An antibody Fv against archaeal ribosomal protein uL29

The starting design was an antibody Fv that lay across a largely helical surface of large ribosomal subunit protein uL29 from a Thermoproteota archaeon.

Target sequence: MKVKELRKLSREERLKRLEELRLELIKYRGLFTAGKPPKNVKLLRNLRKEIARILTINREEELKNETKKK

Starting design: VH: QVQLQQSGGGSVKPGGSLKLSCSASGFKIKNYTMSWVRQTPEKRLEWVASMHLVEWEDYPDTVKGRFTISRDTVKNIVYLQMSSLRSEDTAMYYCVRPLIGMDYWGQGTTVTVSS VL: DVLLTQTPLSLPVSLGEQASISCRSSQSLLDDDGNTYLEWYLQKPGQSPKLLIYKVSNLESGVPDRFSGSGSGTDFTLKISRVEAEDLGIYYCFQRRDGRFTFGGGTKLEIK

A model of the two together, with the target as the first chain:
Amino acid sequence: MKVKELRKLSREERLKRLEELRLELIKYRGLFTAGKPPKNVKLLRNLRKEIARILTINREEELKNETKKK
Amino acid sequence: QVQLQQSGGGSVKPGGSLKLSCSASGFKIKNYTMSWVRQTPEKRLEWVASMHLVEWEDYPDTVKGRFTISRDTVKNIVYLQMSSLRSEDTAMYYCVRPLIGMDYWGQGTTVTVSS
Amino acid sequence: DVLLTQTPLSLPVSLGEQASISCRSSQSLLDDDGNTYLEWYLQKPGQSPKLLIYKVSNLESGVPDRFSGSGSGTDFTLKISRVEAEDLGIYYCFQRRDGRFTFGGGTKLEIK
């Protein structure tokens, strides 16, 4: 999911998405350890990128809220 | 608005085949894990297939080798191909977008396997 | 695979009474990330199951606060403080450890 799509989600929806993506990474690492890696490693990189995008968006929202409080 | 619209159910004899369809709107299925869950006449819920974000398919042993999940990300449709059907496969089949908490469920499609 | 055992299978109540439903798992539901992904669903007649509680105790948006979830490890409980007519139906516990979903056998909440 790209940044534009992620910004349309609520914070609650982004946090649920983040947990889902982290569970997918755990599953993938288990497959790799068992010698059954997924066929398309670009999808793993895409998972990591989306996690980073969610964390960035959430941090930006936190900084906006801190500025408003001041 | 997220919606999952299902079709393709019906009655077949044991050993038969059916292909279920689930048309998604309000989101792109390529961005989500998609799953199928069935409810037996006894009201038990059973997971039967998932297509993960990394295009990894997973199935319980009860249907592995007989059921195949697939998707068309252009048409935004998820499929469940069922073959070698048995009477115990009779159920209401739900298409599900299973975020934390089984976030969205289709309306269900009935499959009946009987002589 | 993880087995979930719900008790009771049928729970007759009067409106306004408290209801309590138990879910026991065959193994710990604590995942590698330190979270416990135990969820509760309600299925009303003619409808798809709907989420009530996720991660043991978090109410889904729009769910009344008369619902509460608790538990850890292998033992979990759903409570309804004052049962209303709209609460009737079949309750399922659910787990998603390792992406392989299993459901409890269901508990039918019905009027005495």
């Amino acid at each position: 999911m790209k940044v534009k799509e992620l910004r349309k989600l609520s914070r609650e929806e982004r946090l649920k998405r983040l947990e889902e993506l982290r569970l997918e990474l755990i599953k993938y690492r288990g497959l790799f350890t068992a010698g059954k890696p997924p066929k398309n490693v670009k999808l793993l990189r895409n998972l990591r990128k989306e996690i980073a995008r969610i964390l960035t968006i959430n941090r930006e929202e936190e900084l906006k809220n801190e500025t408003k409080k001041k | 608005q997220v919606q999952l619209q299902q079709s393709g159910g019906g009655s077949v004899k044991p050993g038969g085949s059916l292909k279920l369809s689930c048309s998604a709107s309000g989101f792109k299925i390529k961005n989500y894990t998609m799953s199928w869950v069935r409810q037996t006449p006894e009201k038990r819920l059973e997971w039967v297939a998932s297509m993960h974000l990394v295009e990894w398919e997973d199935y319980p042993d009860t249907v592995k080798g007989r059921f195949t999940i697939s998707r068309d990300t252009v048409k935004n449709i998820v499929y469940l191909q069922m073959s070698s059907l048995r009477s115990e496969d009779t159920a209401m089949y739900y298409c599900v977008r299973p975020l934390i908490g089984m976030d969205y469920w289709g309306q269900g499609t009935t499959v009946t396997v009987s002589s | 695979d993880v087995l979930l055992t719900q008790t009771p299978l049928s729970l007759p109540v009067s409106l306004g009474e408290q209801a309590s439903i138990s879910c026991r798992s065959s193994q710990s539901l604590l995942d590698d990330d330190g979270n416990t992904y135990l969820e509760w669903y309600l299925q009303k007649p003619g409808q798809s199951p709907k989420l009530l509680i996720y991660k043991v105790s978090n109410l889904e948006s729009g769910v009344p606060d008369r619902f509460s979830g608790s538990g850890s490890g292998t033992d979990f409980t759903l409570k309804i403080s004052r049962v209303e007519a709209e609460d009737l139906g079949i309750y399922y516990c659910f787990q998603r450890r390792d992406g392989r979903f299993t459901f409890g056998g269901g508990t039918k909440l019905e009027i005495k």

All structures and effects on binding were computed from predicted complexes, not measured. Numbering is sequential along each chain; binder residues are labelled heavy or light, and unlabelled residues belong to the target.

Heavy T33 and H52 hydrogen-bonded to target E24, while heavy residues 53 to 56 in CDR-H2 covered target E24, K27, L31, L43 and L47. In CDR-H3, heavy L99 and I100 rested against target E20 and E19. Light K55, E60 and R96 formed salt bridges with target E19, K16 and E20, respectively. Each variant was compared with the incumbent, the best design so far.

Round 1 combined heavy D58Q, L99R and I100R with light D31F, and predicted binding was essentially unchanged. The arginines formed salt bridges with target E12, E13 and E20, but both approached the positive K16, which lost its bridge to light E60. Light F31 added packing against target L23 and I26. Gains and losses may have cancelled, and the incumbent stayed.

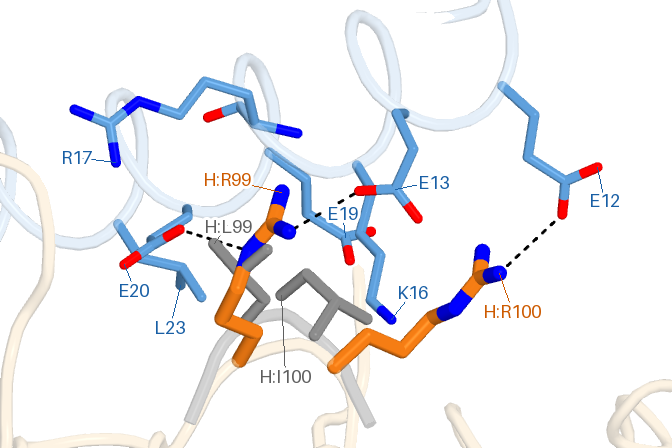
Heavy L99R and I100R near target E12, E13, K16 and E20, with old side chains gray, new ones orange and target residues blue. Here and below, any dashes link polar atoms that lie close in one sampled model; the text counts only contacts that most of the models share.

In round 2, heavy V54N with light D32M scored far below the incumbent. Heavy V54 had contacted the hydrophobic target residues L43 and L47, and light D32 had met target I26. The variant could not be placed reliably, leaving no new contacts to explain the drop.

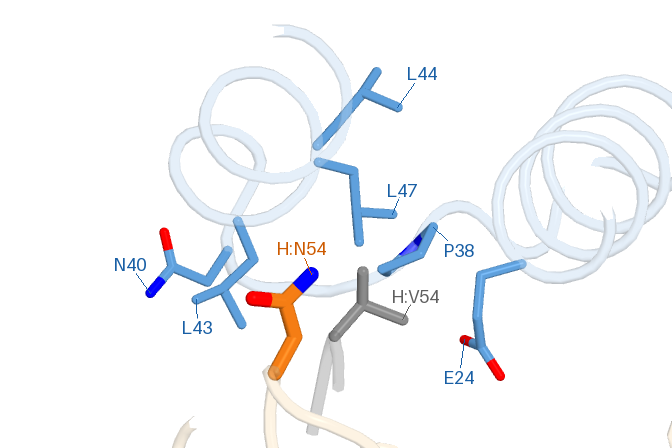
Heavy V54N laid onto the earlier pose, near target L43 and L47.

Round 3, with heavy T33E, L53I and D58I and light G99L, underperformed severely in silico. Its pose was also uncertain. Heavy T33 had hydrogen-bonded to target E24, so a glutamate there might have repelled that partner, although no substitution was isolated.

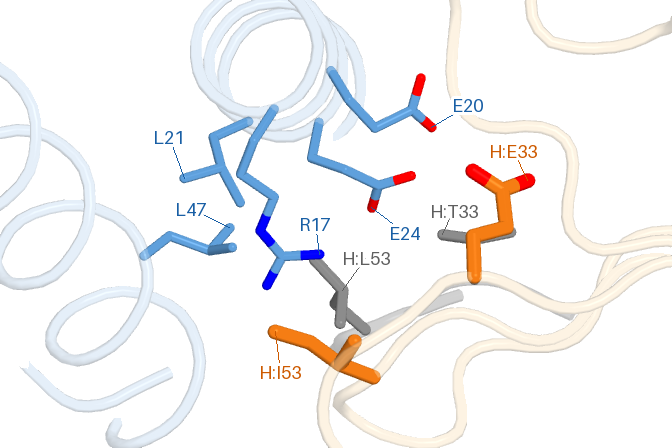
Heavy L53I and T33E laid onto the earlier pose, near target E20, E24 and L47.

Round 4 introduced heavy T33I, L99K and I100F with light Y54K, and predicted binding was reduced. Heavy I33 traded the hydrogen bond to target E24 for packing, and heavy F100 gained a backbone hydrogen bond to target E20. Heavy K99 only grazed E20, while light K54 put a positive charge beside target K16, where tyrosine had packed. The two lysines were plausible liabilities.

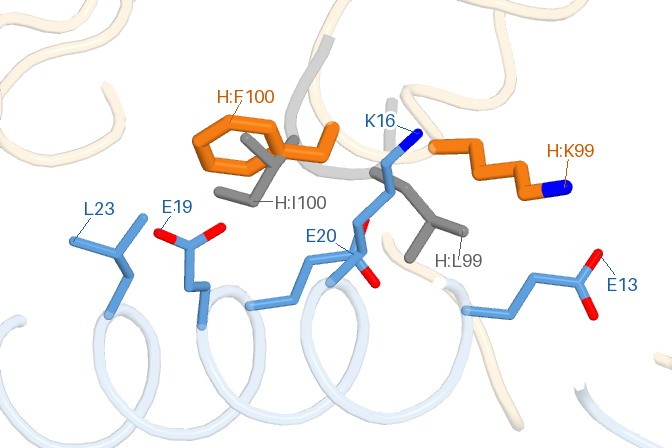
Heavy I100F and L99K beside target K16, E19 and E20.

Heavy V54I, the sole substitution of round 5, scored above the incumbent and was carried forward. Valine had touched target L43 and L47, whereas isoleucine lay against Y28 and P38. One extra carbon on a branched, nonpolar side chain apparently gave a better fit against these two rings. Heavy M102 also gained contact with target E13.

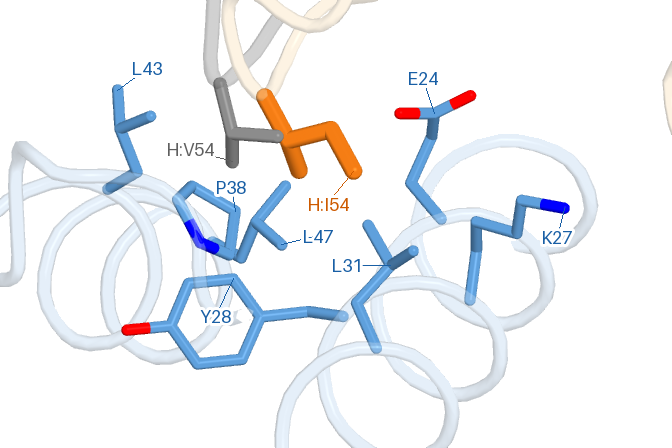
Heavy V54I among target Y28, P38, L43 and L47.

In round 6, heavy E55V and I100Y with light D33T and E60T underperformed in silico. Heavy Y100 kept contact with target E19 and added a backbone hydrogen bond to E20, but the other new residues made no lasting contact. Packing was lost between heavy position 55 and target L43, and between light Y54 and target K16, which may have outweighed that bond.

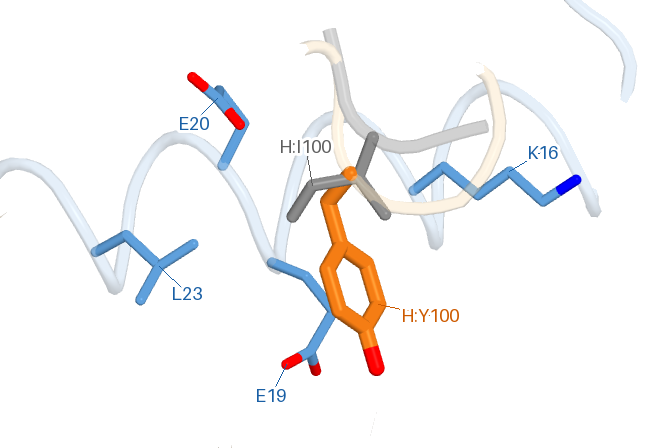
Heavy I100Y beside target K16, E19, E20 and L23.

Round 7 paired heavy L53I with heavy W56V, and predicted binding improved. Heavy I53 stayed against target E24 and added a backbone hydrogen bond to it. The smaller heavy V56 kept target L31 and exchanged K27 for P38. Target K27 now met heavy H52 and formed a salt bridge with heavy D58, suggesting that removing the bulky indole had freed it for other partners. Both substitutions entered the incumbent, their separate contributions unresolved.

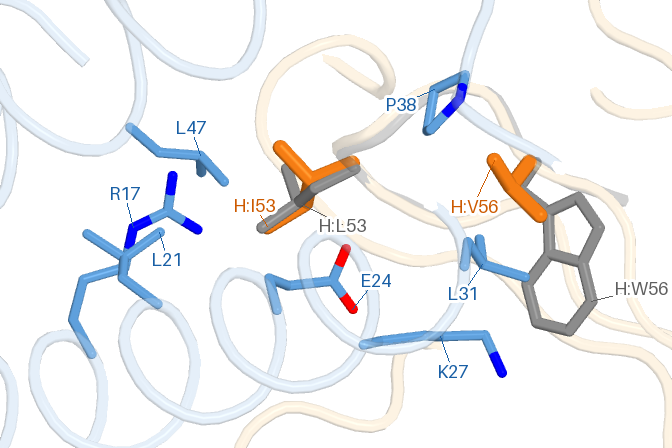
Heavy L53I and W56V with target E24, K27, L31 and P38.

The round 8 variant, heavy Y32F, D58N and L99I with light K55M, scored far below the incumbent. Neutral side chains removed the salt bridges from heavy D58 to target K27 and from light K55 to target E19. Heavy F32 and I99 also made only glancing contact with target M1 and E20, respectively. Lost charge pairing and looser packing could both have contributed.

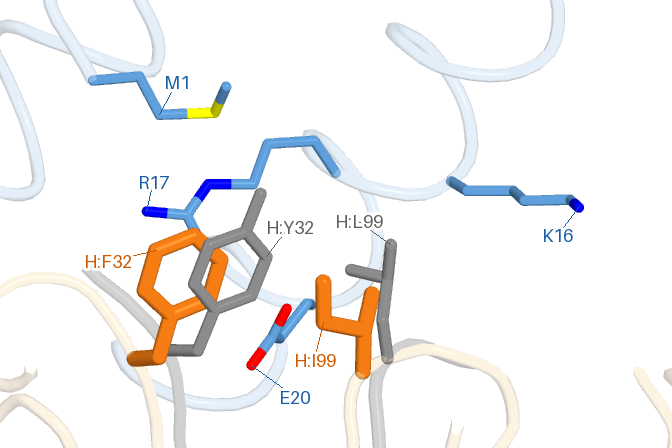
Heavy Y32F and L99I near target M1, R17 and E20.

Round 9 brought heavy I54Q and P98H with light D31E and D32I, and scored about level with the incumbent, which was retained. Heavy Q54 gave up target E24, K27 and Y28 but lay against L43 and L47. Heavy V56 picked up target Y28 and light E31 settled against target L23, perhaps compensating.

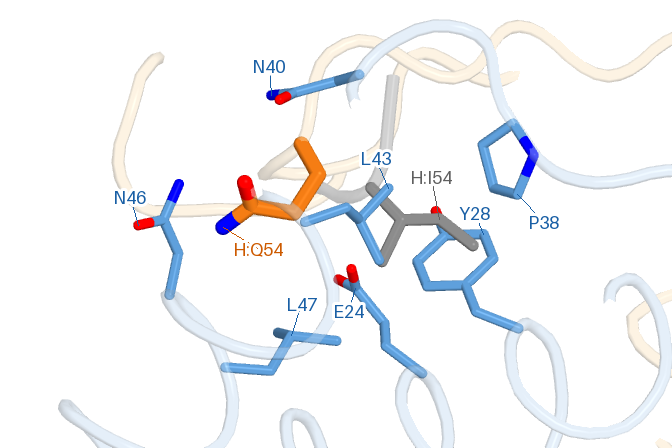
Heavy I54Q among target E24, Y28, L43 and L47.

With heavy I53M and light D31N, K55E and R96S in round 10, predicted binding was reduced. Heavy M53 spread across target E20, L21, E24 and L47, but heavy positions 53 and 54 both lost their backbone hydrogen bonds to E24. Light E55 faced target E19 with a like charge where a salt bridge had been. Broader packing apparently could not offset these polar losses.

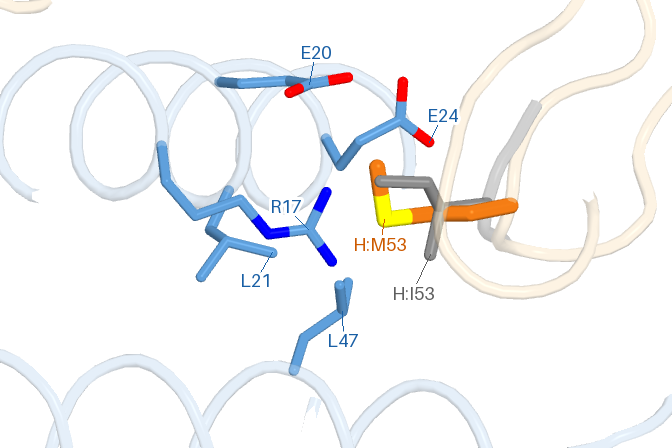
Heavy I53M near target E20, L21, E24 and L47.

In round 11, heavy Y32V and I54T with light Y37S and R96Q underperformed by a wide margin in silico. Replacing the tyrosines removed their packing against target M1 and L23, and heavy T54 moved to target P38 and L44. The pose shifted, and heavy N31 lost its backbone hydrogen bond to target R17. The larger side chains may have helped hold the Fv in register.

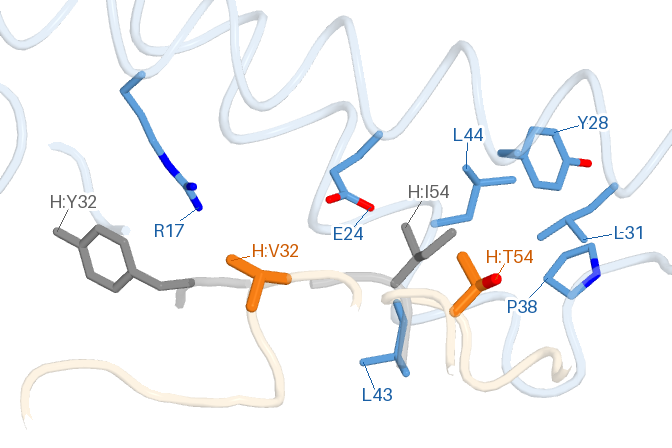
Heavy I54T and Y32V with target R17, E24, P38 and L44.

Round 12 tested heavy H52R, I54M and L99R with light N35T, which together scored below the incumbent. Heavy R52 and R99 formed salt bridges with target E24 and E13, respectively, and heavy M54 reached target Y28, L43, L44 and L47. As in round 10, heavy positions 53 and 54 lost their backbone hydrogen bonds to E24, a possible cost alongside the lost packing of heavy L99 against target E20.

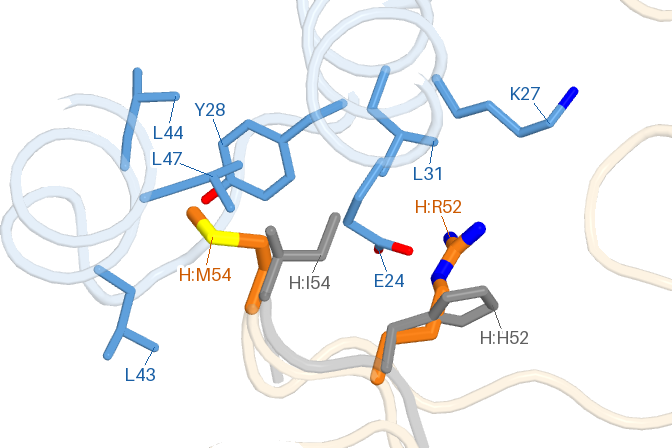
Heavy I54M and H52R near target E24, K27, Y28 and L47.

Heavy E55R and I100M with light D31Y and N35S, in round 13, left predicted binding about the same and were not kept. Heavy R55 still met target L43 despite the charge reversal, suggesting that this contact relied on the side chain's aliphatic stem. Heavy M100 likewise preserved the contact with target E19.

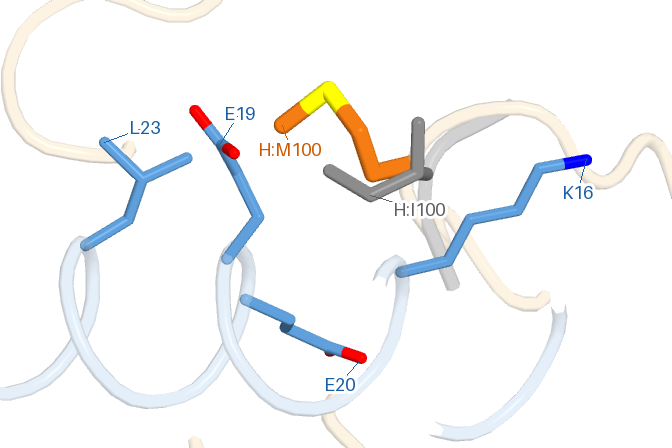
Heavy I100M beside target K16, E19, E20 and L23.

Round 14 combined heavy I29V, T33L and P98G with light D33N and outperformed the incumbent in silico; all four were carried forward. None of the new residues did more than brush the target, and heavy L33 lost the hydrogen bond to target E24. The gains lay elsewhere: heavy L99 reached target L23, heavy I100 made a backbone hydrogen bond to target K16, and light Y37 hydrogen-bonded to target E19. Exchanging rigid proline for flexible glycine may have let CDR-H3 settle, but this was not tested alone.

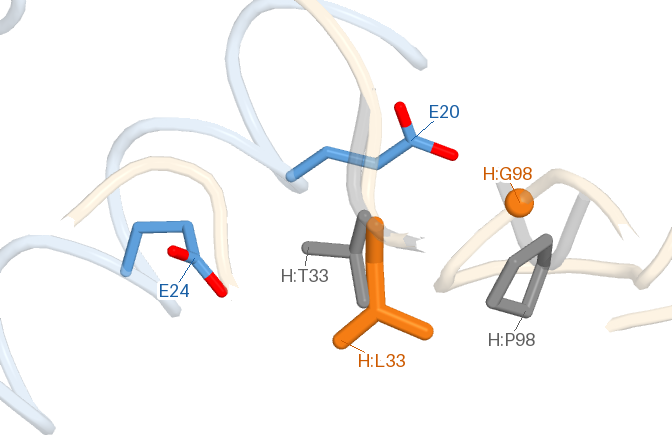
Heavy T33L and P98G near target E20 and E24.

In round 15, light Y37F scored on a par with the incumbent and was not adopted. Phenylalanine lost the hydrogen bond to target E19 but stayed against E19 and L23, implying that the ring mattered more than its hydroxyl.

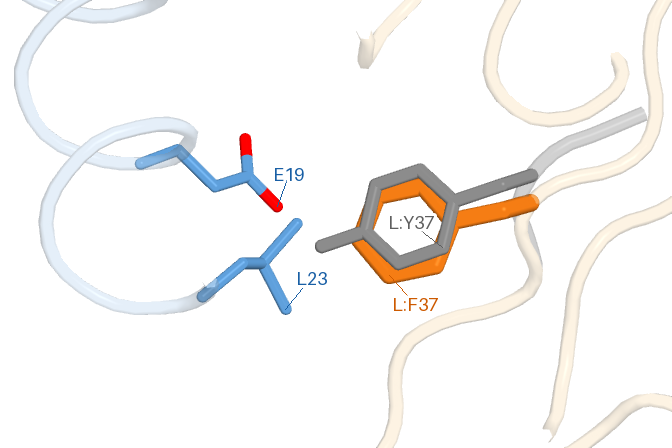
Light Y37F beside target E19 and L23.

The best design was that of round 14, with predicted binding far improved over the start and a confidently modelled interface. It carried heavy I29V, T33L, L53I, V54I, W56V and P98G, and light D33N.

Final design: VH: QVQLQQSGGGSVKPGGSLKLSCSASGFKVKNYLMSWVRQTPEKRLEWVASMHIIEVEDYPDTVKGRFTISRDTVKNIVYLQMSSLRSEDTAMYYCVRGLIGMDYWGQGTTVTVSS VL: DVLLTQTPLSLPVSLGEQASISCRSSQSLLDDNGNTYLEWYLQKPGQSPKLLIYKVSNLESGVPDRFSGSGSGTDFTLKISRVEAEDLGIYYCFQRRDGRFTFGGGTKLEIK

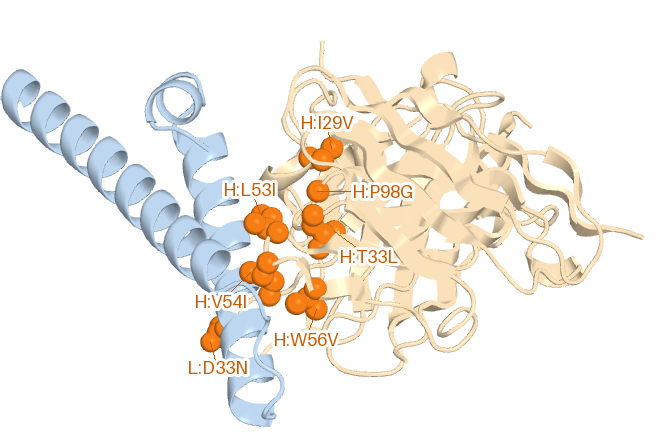
The final complex, with the target pale blue, the binder pale orange and side chains differing from the start as orange spheres.

Overall, the predictions favored compact, branched hydrophobic residues in CDR-H2: isoleucine at heavy 53 and 54, with backbones bonded to target E24, and valine at heavy 56, together covering target Y28, L31 and P38. Heavy H52 supplied a further hydrogen bond to E24. Only heavy V54I was shown to help on its own. Along target K16 to L23, the favored arrangement had nonpolar side chains at heavy 99 and 100 and aromatic rings at light 37 and 54. Complementary charges completed it, pairing heavy D58 with target K27, light K55 with target E19, and light E60 with target K16.

The predictions disfavored combinations that put like charge at light 54 or 55, removed the bridges to target K27 and E19, shrank the tyrosines at heavy 32 and light 37, or placed methionine at heavy 53 or 54. Variants with added arginines gained no predicted advantage, even when they formed new salt bridges.